Tuning a nanobody against NATD1

The starting design is a nanobody that rests against the protein NATD1 from Bursaphelenchus xylophilus, using its three binding loops (CDR1 to CDR3) and part of its framework. The structures and binding effects described here are model predictions, so experiments might show something different.

Target: MLFQNCLLLVSKALVAKIELITVEMTSRIQHCAKSMQFFVNLKNGQKAVLDYKIKEGNILDMKHTFVPPEGRGQGLAEELVREGFQFAKSNKFQVYPTCSYVQRYAKEIATPEEQSLISKMWNKASL

Starting nanobody: QVQLQESGGGLVQPGGSLRLSCAASGTDISMALMGWYRQAPGKERELVASITFLGDTSYAESVEGRFTISRDNVKNTLYLQMNSLKPEDTAMYYCRDFVSESWGQGTQVTVSS

The two are predicted to dock like this:
């Protein structure tokens, strides 16, 4: 039970009975606070992941995004990064996009609100 | 249900010190990502200090060197030691569990001469 935050998402069947009446909008992205990772478990036992660290200055450094071949073509990398930005927004972190995919997300996909979370230190360094 | 209760705020003169406490239940803080926030009148809440599962800490630039976040895993309590307090530190202070997104009710810190 020590790692319950990192366990698989509660099954759809359990959620479906009551909460489906109001919400079928829960993210499939899970979050393990201990390993500092957002993830999705795939049917083949592999995970799609976004790894982060908290840097000095309360900056959320999005370091690594990986989607195994089994999970590709489903928009998982985009969903993982979007969840990372929502986490930063909810907790008032700035975002440092070390991962190259996150850099592309920030340029091509991110909303103005998400772009506003990018650390000033990153913006200055990337000029 | 995660429940957080802040205490330890008060009125203090500039240069003084206070220690805030955040008693937690419904979560094991030894395995949590947690932080302290503050909200001055008319401003948005800002994250001032955070601590990870491994005990790594991070601070906002405005408080670095003056504030120290820590925890007592036996008492399941998060602390903020605030030294060299300035009038601009006047705010309502909150603790938060980053993953459950739970807030405490806050404790007021007022620094005035």
């Amino acid at each position: 039970m020590l790692f319950q935050n990192c366990l698989l998402l509660v099954s759809k069947a359990l959620v479906a009975k009551i909460e489906l009446i109001t919400v079928e909008m829960t993210s499939r992205i899970q979050h393990c606070a201990k390993s500092m990772q957002f993830f999705v478990n795939l049917k083949n036992g592999q995970k799609a992941v976004l790894d982060y660290k908290i840097k000095e200055g309360n900056i959320l450094d999005m370091k690594h995004t990986f989607v195994p071949p089994e999970g590709r073509g489903q928009g998982l990398a985009e969903e993982l990064v979007r969840e990372g930005f929502q986490f930063a927004k909810s907790n008032k972190f700035q975002v440092y996009p070390t991962c190259s995919y996150v850099q592309r997300y920030a340029k091509e996909i991110a909303t103005p609100e998400e772009q506003s979370l990018i650390s000033k230190m990153w913006n200055k360094a990337s000029l | 249900q995660v429940q957080l209760q802040e205490s330890g705020g008060g009125l203090v003169q500039p240069g003084g010190s206070l220690r805030l406490s955040c008693a937690a239940s419904g979560t094991d803080i030894s395995m949590a990502l947690m932080g302290w926030y503050r909200q001055a009148p008319g401003k948005e809440r800002e994250l001032v200090a955070s601590i990870t599962f491994l005990g790594d800490t991070s601070y906002a630039e405005s408080v670095e060197g003056r504030f120290t976040i820590s925890r007592d895993n036996v008492k399941n309590t998060l602390y903020l030691q605030m030294n060299s307090l300035k009038p601009e530190d006047t705010a309502m202070y909150y603790c938060r569990d980053f993953v459950s997104e739970s807030w405490g009710q806050g404790t007021q810190v007022t620094v005035s001469s």

Residues are numbered sequentially along each chain, without an antibody scheme. In CDR1, Met31 lies against target Lys34, and Leu33 against target Ala33 and Tyr52. CDR2 touches target Lys34 and Met36 and forms hydrogen bonds along the target's Lys55 to Asn58 stretch. CDR3 hydrogen-bonds to Ser90 and Asn91 in a target helix and sets Phe98 against target Phe87 and Phe93. Framework residues Tyr37 and Leu47 add packing. Each mutant is made from, and compared with, the best design so far, called the baseline.

With Thr52Val and Arg96Lys, computed binding goes down sharply. Binder Thr52 lies against target Met36, while Arg96 hydrogen-bonds to target Asn91 and the Ser90 backbone. Valine removes a hydroxyl and lysine offers fewer hydrogen-bond donors, but the mutant has no reliable modelled position, leaving the cause open.

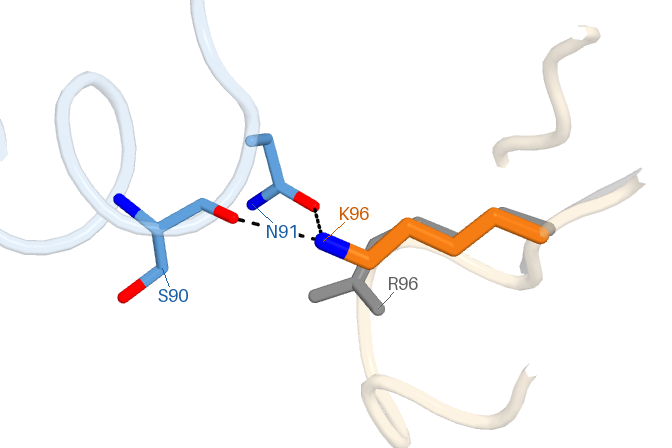
Arg96Lys beside target Ser90 and Asn91, with the old side chain gray, the new one orange and target residues blue. In every panel, a dashed line is a polar contact in that particular model; the text goes by what most predictions agree on, which may be fewer bonds.

Thr52Asn with Tyr59His is predicted to be very damaging. Asparagine puts a more polar group beside the greasy target Met36, which may suit it poorly. Binder Tyr59 bonds backbone to backbone with target Gly57, as histidine could in principle, but the new contacts are uncertain.

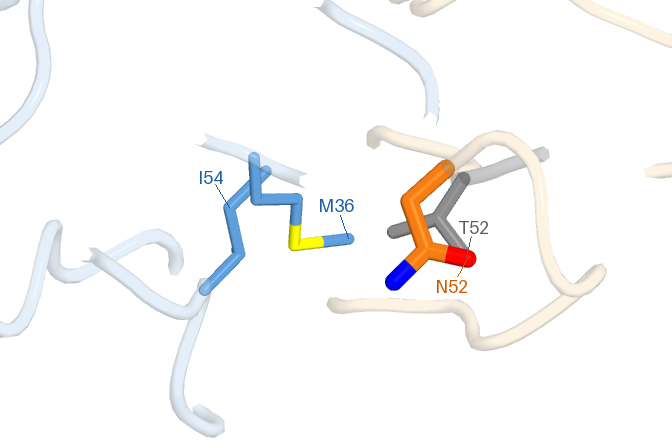
Thr52Asn laid onto the baseline pose, near target Met36 and Ile54.

Pairing Tyr59Asp with Phe98Tyr sends computed binding far down, and no trustworthy complex emerges. Aspartate may bring negative charge near target Glu56, already close to binder Glu64. Tyrosine adds a hydroxyl where Phe98 meets the nonpolar rings of target Phe87 and Phe93. Either could be costly.

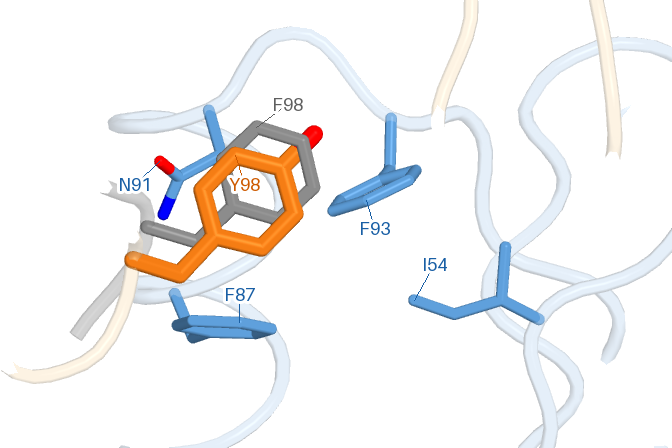
Phe98Tyr with target Ile54, Phe87, Asn91 and Phe93.

Phe98Trp and Glu101Pro together are predicted to be severely damaging. The mutant's placement is unclear, but tryptophan may crowd the target's aromatic patch. Proline restricts the loop's backbone and lacks a side chain that could replace Glu101's hydrogen bond to target Ser90.

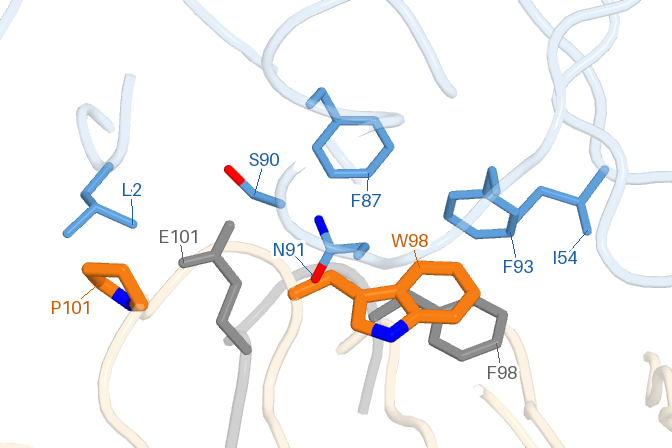
Phe98Trp and Glu101Pro near target Phe87, Ser90, Asn91 and Phe93.

For Phe53Tyr with Leu54Gly, computed binding goes up, and both mutations enter the baseline. Tyr53 rests against target Lys34 as phenylalanine does, a natural pairing of a ring with lysine's long carbon chain. Binder position 54 has no lasting contact before or after. Glycine might let the loop relax, but the contacts do not explain the gain.

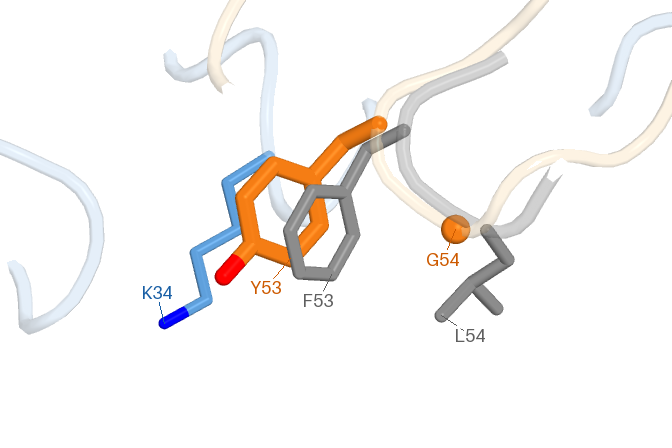
Phe53Tyr and Leu54Gly with target Lys34.

Leu33Phe plus Phe98Tyr is predicted to be highly damaging. Binder Phe33 gives up target Tyr52 and reaches Ile54, Phe87 and Phe93. Tyr98 keeps its packing but loses the backbone hydrogen bond to target Asn91, and binder Arg96 and Glu101 both release target Ser90. The enlarged side chains may compete for one patch and displace CDR3.

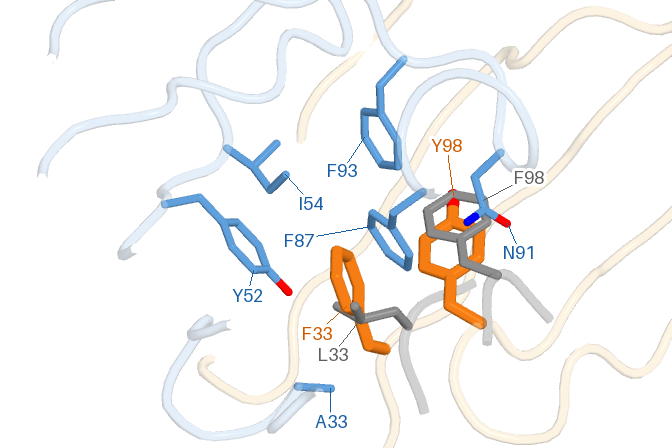
Leu33Phe and Phe98Tyr among target Ala33, Tyr52, Ile54, Phe87, Asn91 and Phe93.

When Arg96Ile is combined with Val99Ala, computed binding goes down steeply. Isoleucine's side chain cannot replace arginine's hydrogen bonds to target Ser90 and Asn91, whereas Val99 only grazes target His31 and Ala33. That makes losing arginine the likelier cause, though there is no dependable structure to check.

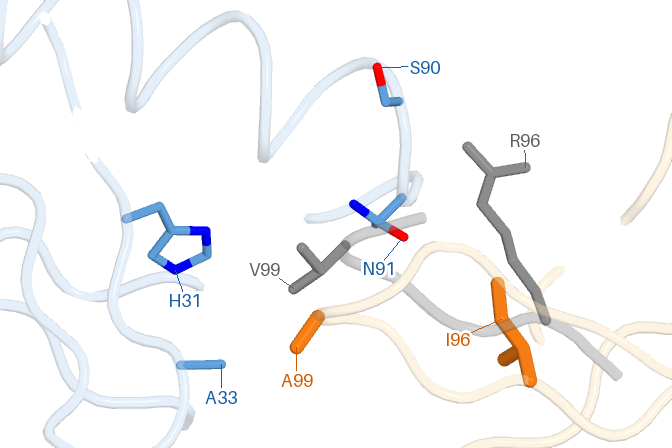
Arg96Ile and Val99Ala with target His31, Ala33, Ser90 and Asn91.

The Leu33Phe and Ser58Arg pair is predicted to be damaging. Binder Ser58 hydrogen-bonds to the target backbone at Lys55, Gly57 and Asn58, and to the Asn58 side chain. Arginine trades this network for a backbone bond to target Ile54 and broader packing. Binder Phe33 also touches more of the target, this time keeping Tyr52. Extra packing seems a poor substitute for well-placed hydrogen bonds.

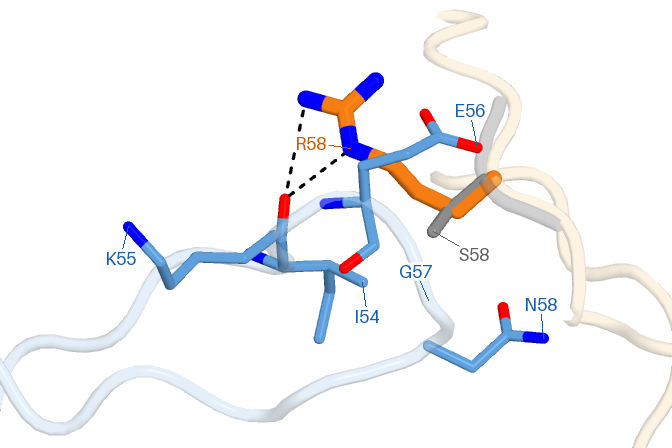
Ser58Arg along target Ile54 to Asn58.

Tyr53His with Phe98Asn takes computed binding a long way down. Histidine offers target Lys34 a smaller ring, and asparagine removes the aromatic surface facing target Phe87 and Phe93. Lost hydrophobic packing is a plausible reason, although the mutant cannot be placed with confidence.

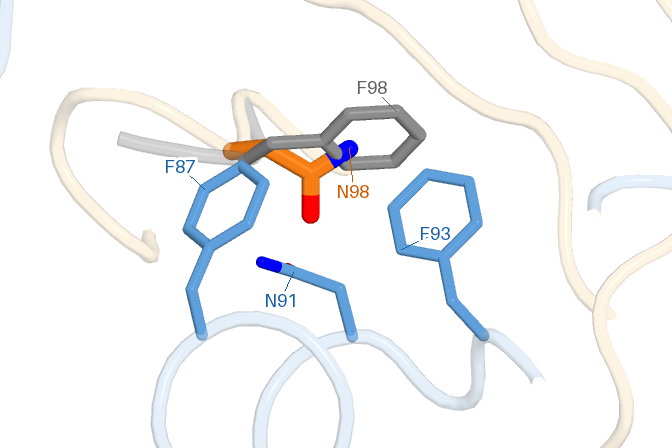
Phe98Asn laid onto the baseline pose, beside target Phe87, Asn91 and Phe93.

Tyr59Ser and Arg96Lys are predicted to be tolerated, with about the same computed binding, so the baseline stays. Ser59 keeps the backbone pairing with target Gly57 and, like the baseline's tyrosine, bonds to target Glu56. Lys96 holds target Asn91, but both it and Glu101 lose target Ser90. Binder Leu47 gains a backbone bond to target Asn58, perhaps compensating. Lysine is evidently workable here, which casts some suspicion on Thr52Val in the first mutant.

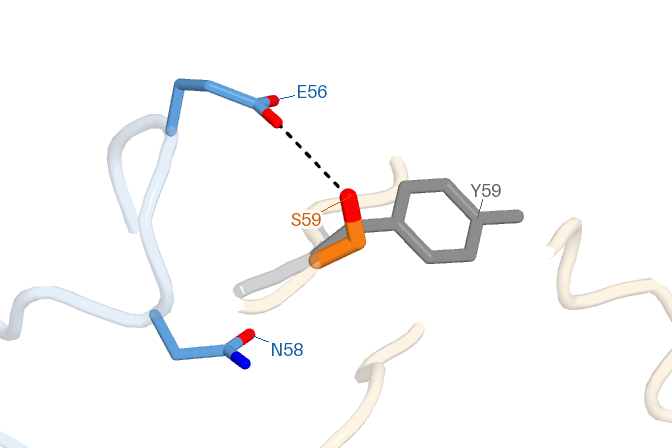
Tyr59Ser with target Glu56 and Asn58.

Ile29Phe with Gly55Asp is predicted to be advantageous, and both mutations are carried forward. Neither position touches the target steadily, before or after, but binder Ala32 now settles against target Ala33. The benefit may come indirectly through loop shape, and cannot be assigned to either mutation alone.

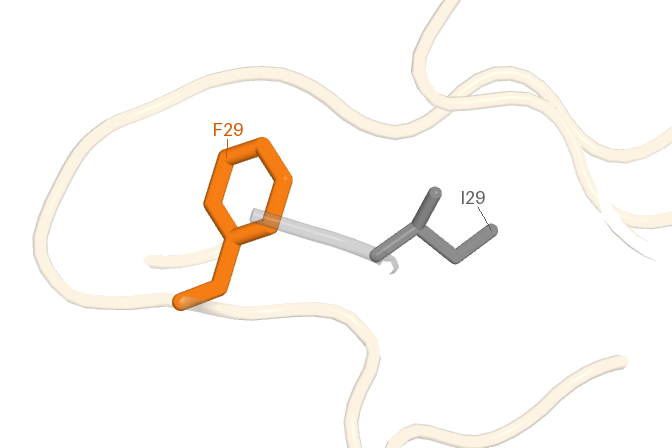
Ile29Phe, with the old binder laid onto the new pose and no target residue near enough to draw.

On adding Ser58His and Glu101Ser, computed binding goes down heavily. Like arginine, His58 swaps serine's network for a bond to the target Ile54 backbone, and Ser101 no longer holds target Ser90. Binder Ser50 also loses target Asn58, and Thr52 loses target Met36, suggesting that bulk at binder position 58 pushes its neighbours away.

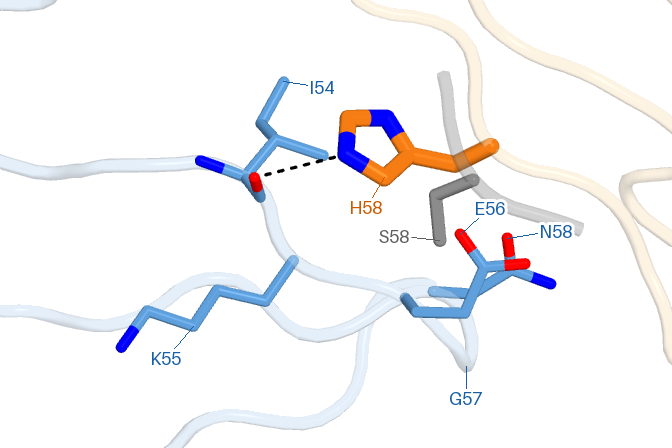
Ser58His beside target Ile54 to Asn58.

Ser30Lys alongside Leu33Asn is predicted to be very damaging. Binder Ser30 has no persistent contact, while Leu33 now nestles against target Ala33, Met36 and Tyr52. A polar amide probably suits that hydrophobic surface poorly, though the new arrangement is too uncertain to confirm it.

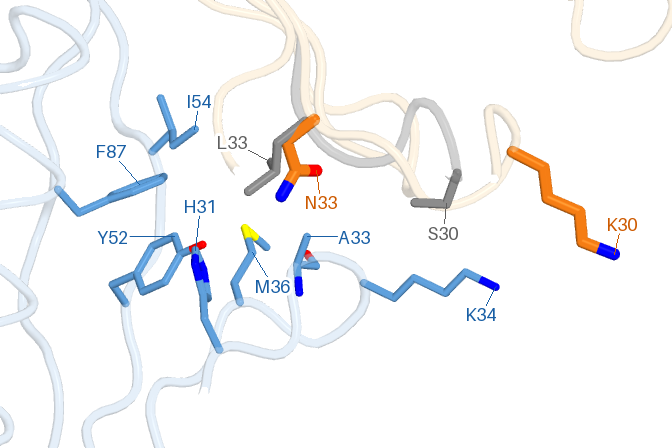
Leu33Asn and Ser30Lys laid onto the baseline pose, near target Ala33, Lys34, Met36 and Tyr52.

In the mutant with Ser50Leu and Thr52Val, computed binding goes far down, with no convincing fit to the target. Both mutations remove hydroxyls, and leucine's side chain cannot reproduce Ser50's hydrogen bond to target Asn58. Valine could in principle still touch target Met36, so its share is unclear.

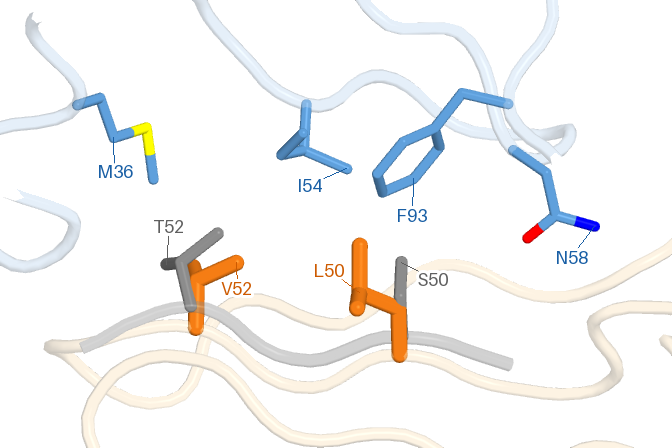
Ser50Leu and Thr52Val with target Met36, Ile54, Asn58 and Phe93.

Ala32Glu combined with Ser50Tyr is predicted to be severely damaging. Both replace small residues at close quarters: Ala32 lies against target Ala33 and Lys34, and Ser50 bonds to target Asn58. Crowding is a reasonable guess, but the mutant's contacts cannot be read reliably.

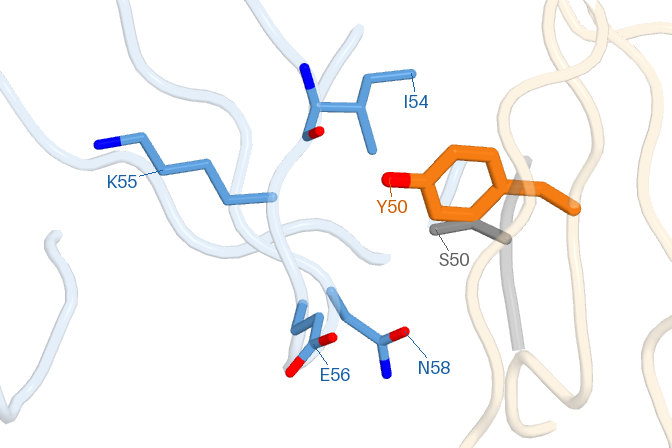
Ser50Tyr near target Ile54, Lys55, Glu56 and Asn58.

Tyr59Val and Phe98Trp drive computed binding sharply down. Val59 loses the backbone pairing with target Gly57 and merely brushes that loop. Trp98 keeps its packing partners but loses its backbone bond to target Asn91, while binder Arg96 releases target Ser90 and Leu33 leaves target Met36. The binder appears to shift, and new packing by its Leu47 and Thr52 does not make up for it.

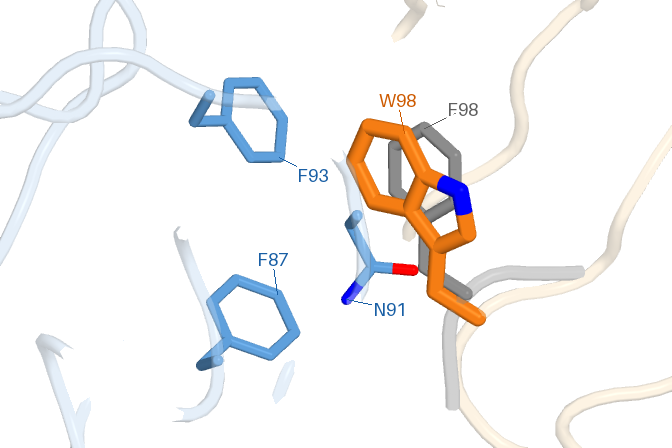
Phe98Trp with target Phe87, Asn91 and Phe93, the old binder laid onto the new pose.

Ser58Thr with Phe98Trp is predicted to be highly damaging. Threonine keeps a hydroxyl, but its extra methyl may disturb the hydrogen bonds around target Asn58, and tryptophan may again be too large beside target Phe87 and Phe93. Without a credible structure, both remain conjecture.

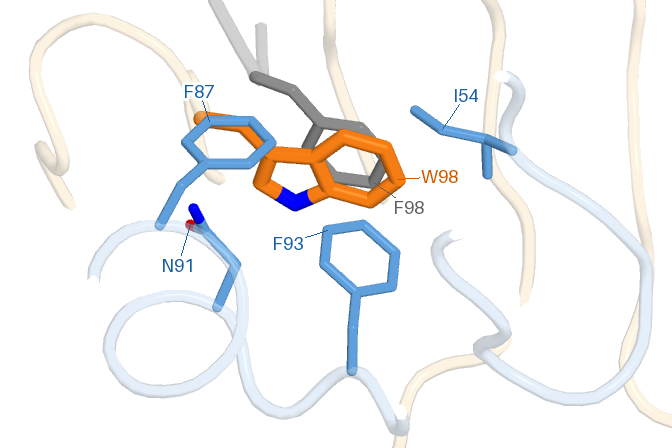
Phe98Trp among target Ile54, Phe87, Asn91 and Phe93.

The best design overall carries Ile29Phe, Phe53Tyr, Leu54Gly and Gly55Asp. Its computed binding is far above that of the start, and its interface is confidently predicted.

Final nanobody: QVQLQESGGGLVQPGGSLRLSCAASGTDFSMALMGWYRQAPGKERELVASITYGDDTSYAESVEGRFTISRDNVKNTLYLQMNSLKPEDTAMYYCRDFVSESWGQGTQVTVSS

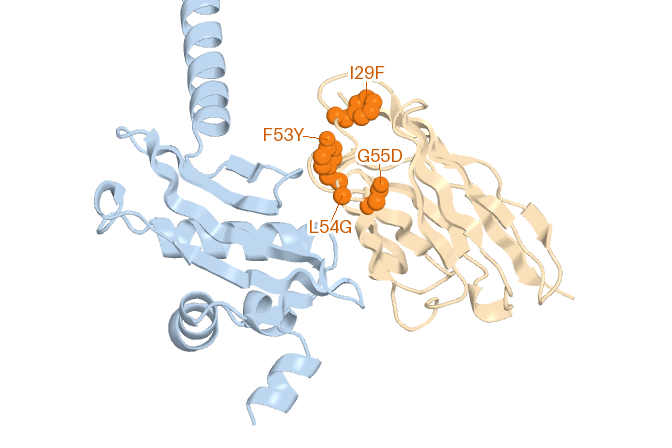
The final complex, with the target pale blue, the binder pale orange and side chains that differ from the start as orange spheres.

Against this target, the predictions favor small hydroxyl side chains at binder positions 50, 52 and 58: serines to hydrogen-bond around target Asn58, and threonine beside target Met36. They favor Leu33 on the surface formed by target Ala33, Met36 and Tyr52, and Phe98 against target Phe87 and Phe93, with its backbone bonded to Asn91. Binder position 96 suits a long hydrogen-bond donor for target Asn91, and position 59 should preserve its backbone pairing with target Gly57, as tyrosine and serine do. Framework Tyr37 and Leu47 support the interface, though no substitutes are tested.

The changes to avoid are extra bulk at binder positions 50 and 58, and larger rings or polar amides at 33 and 98. Since the mutations come in pairs, these preferences are inferences. The predicted gains come from the edges of CDR1 and CDR2, with an aromatic ring kept against target Lys34 and the central residues left in place.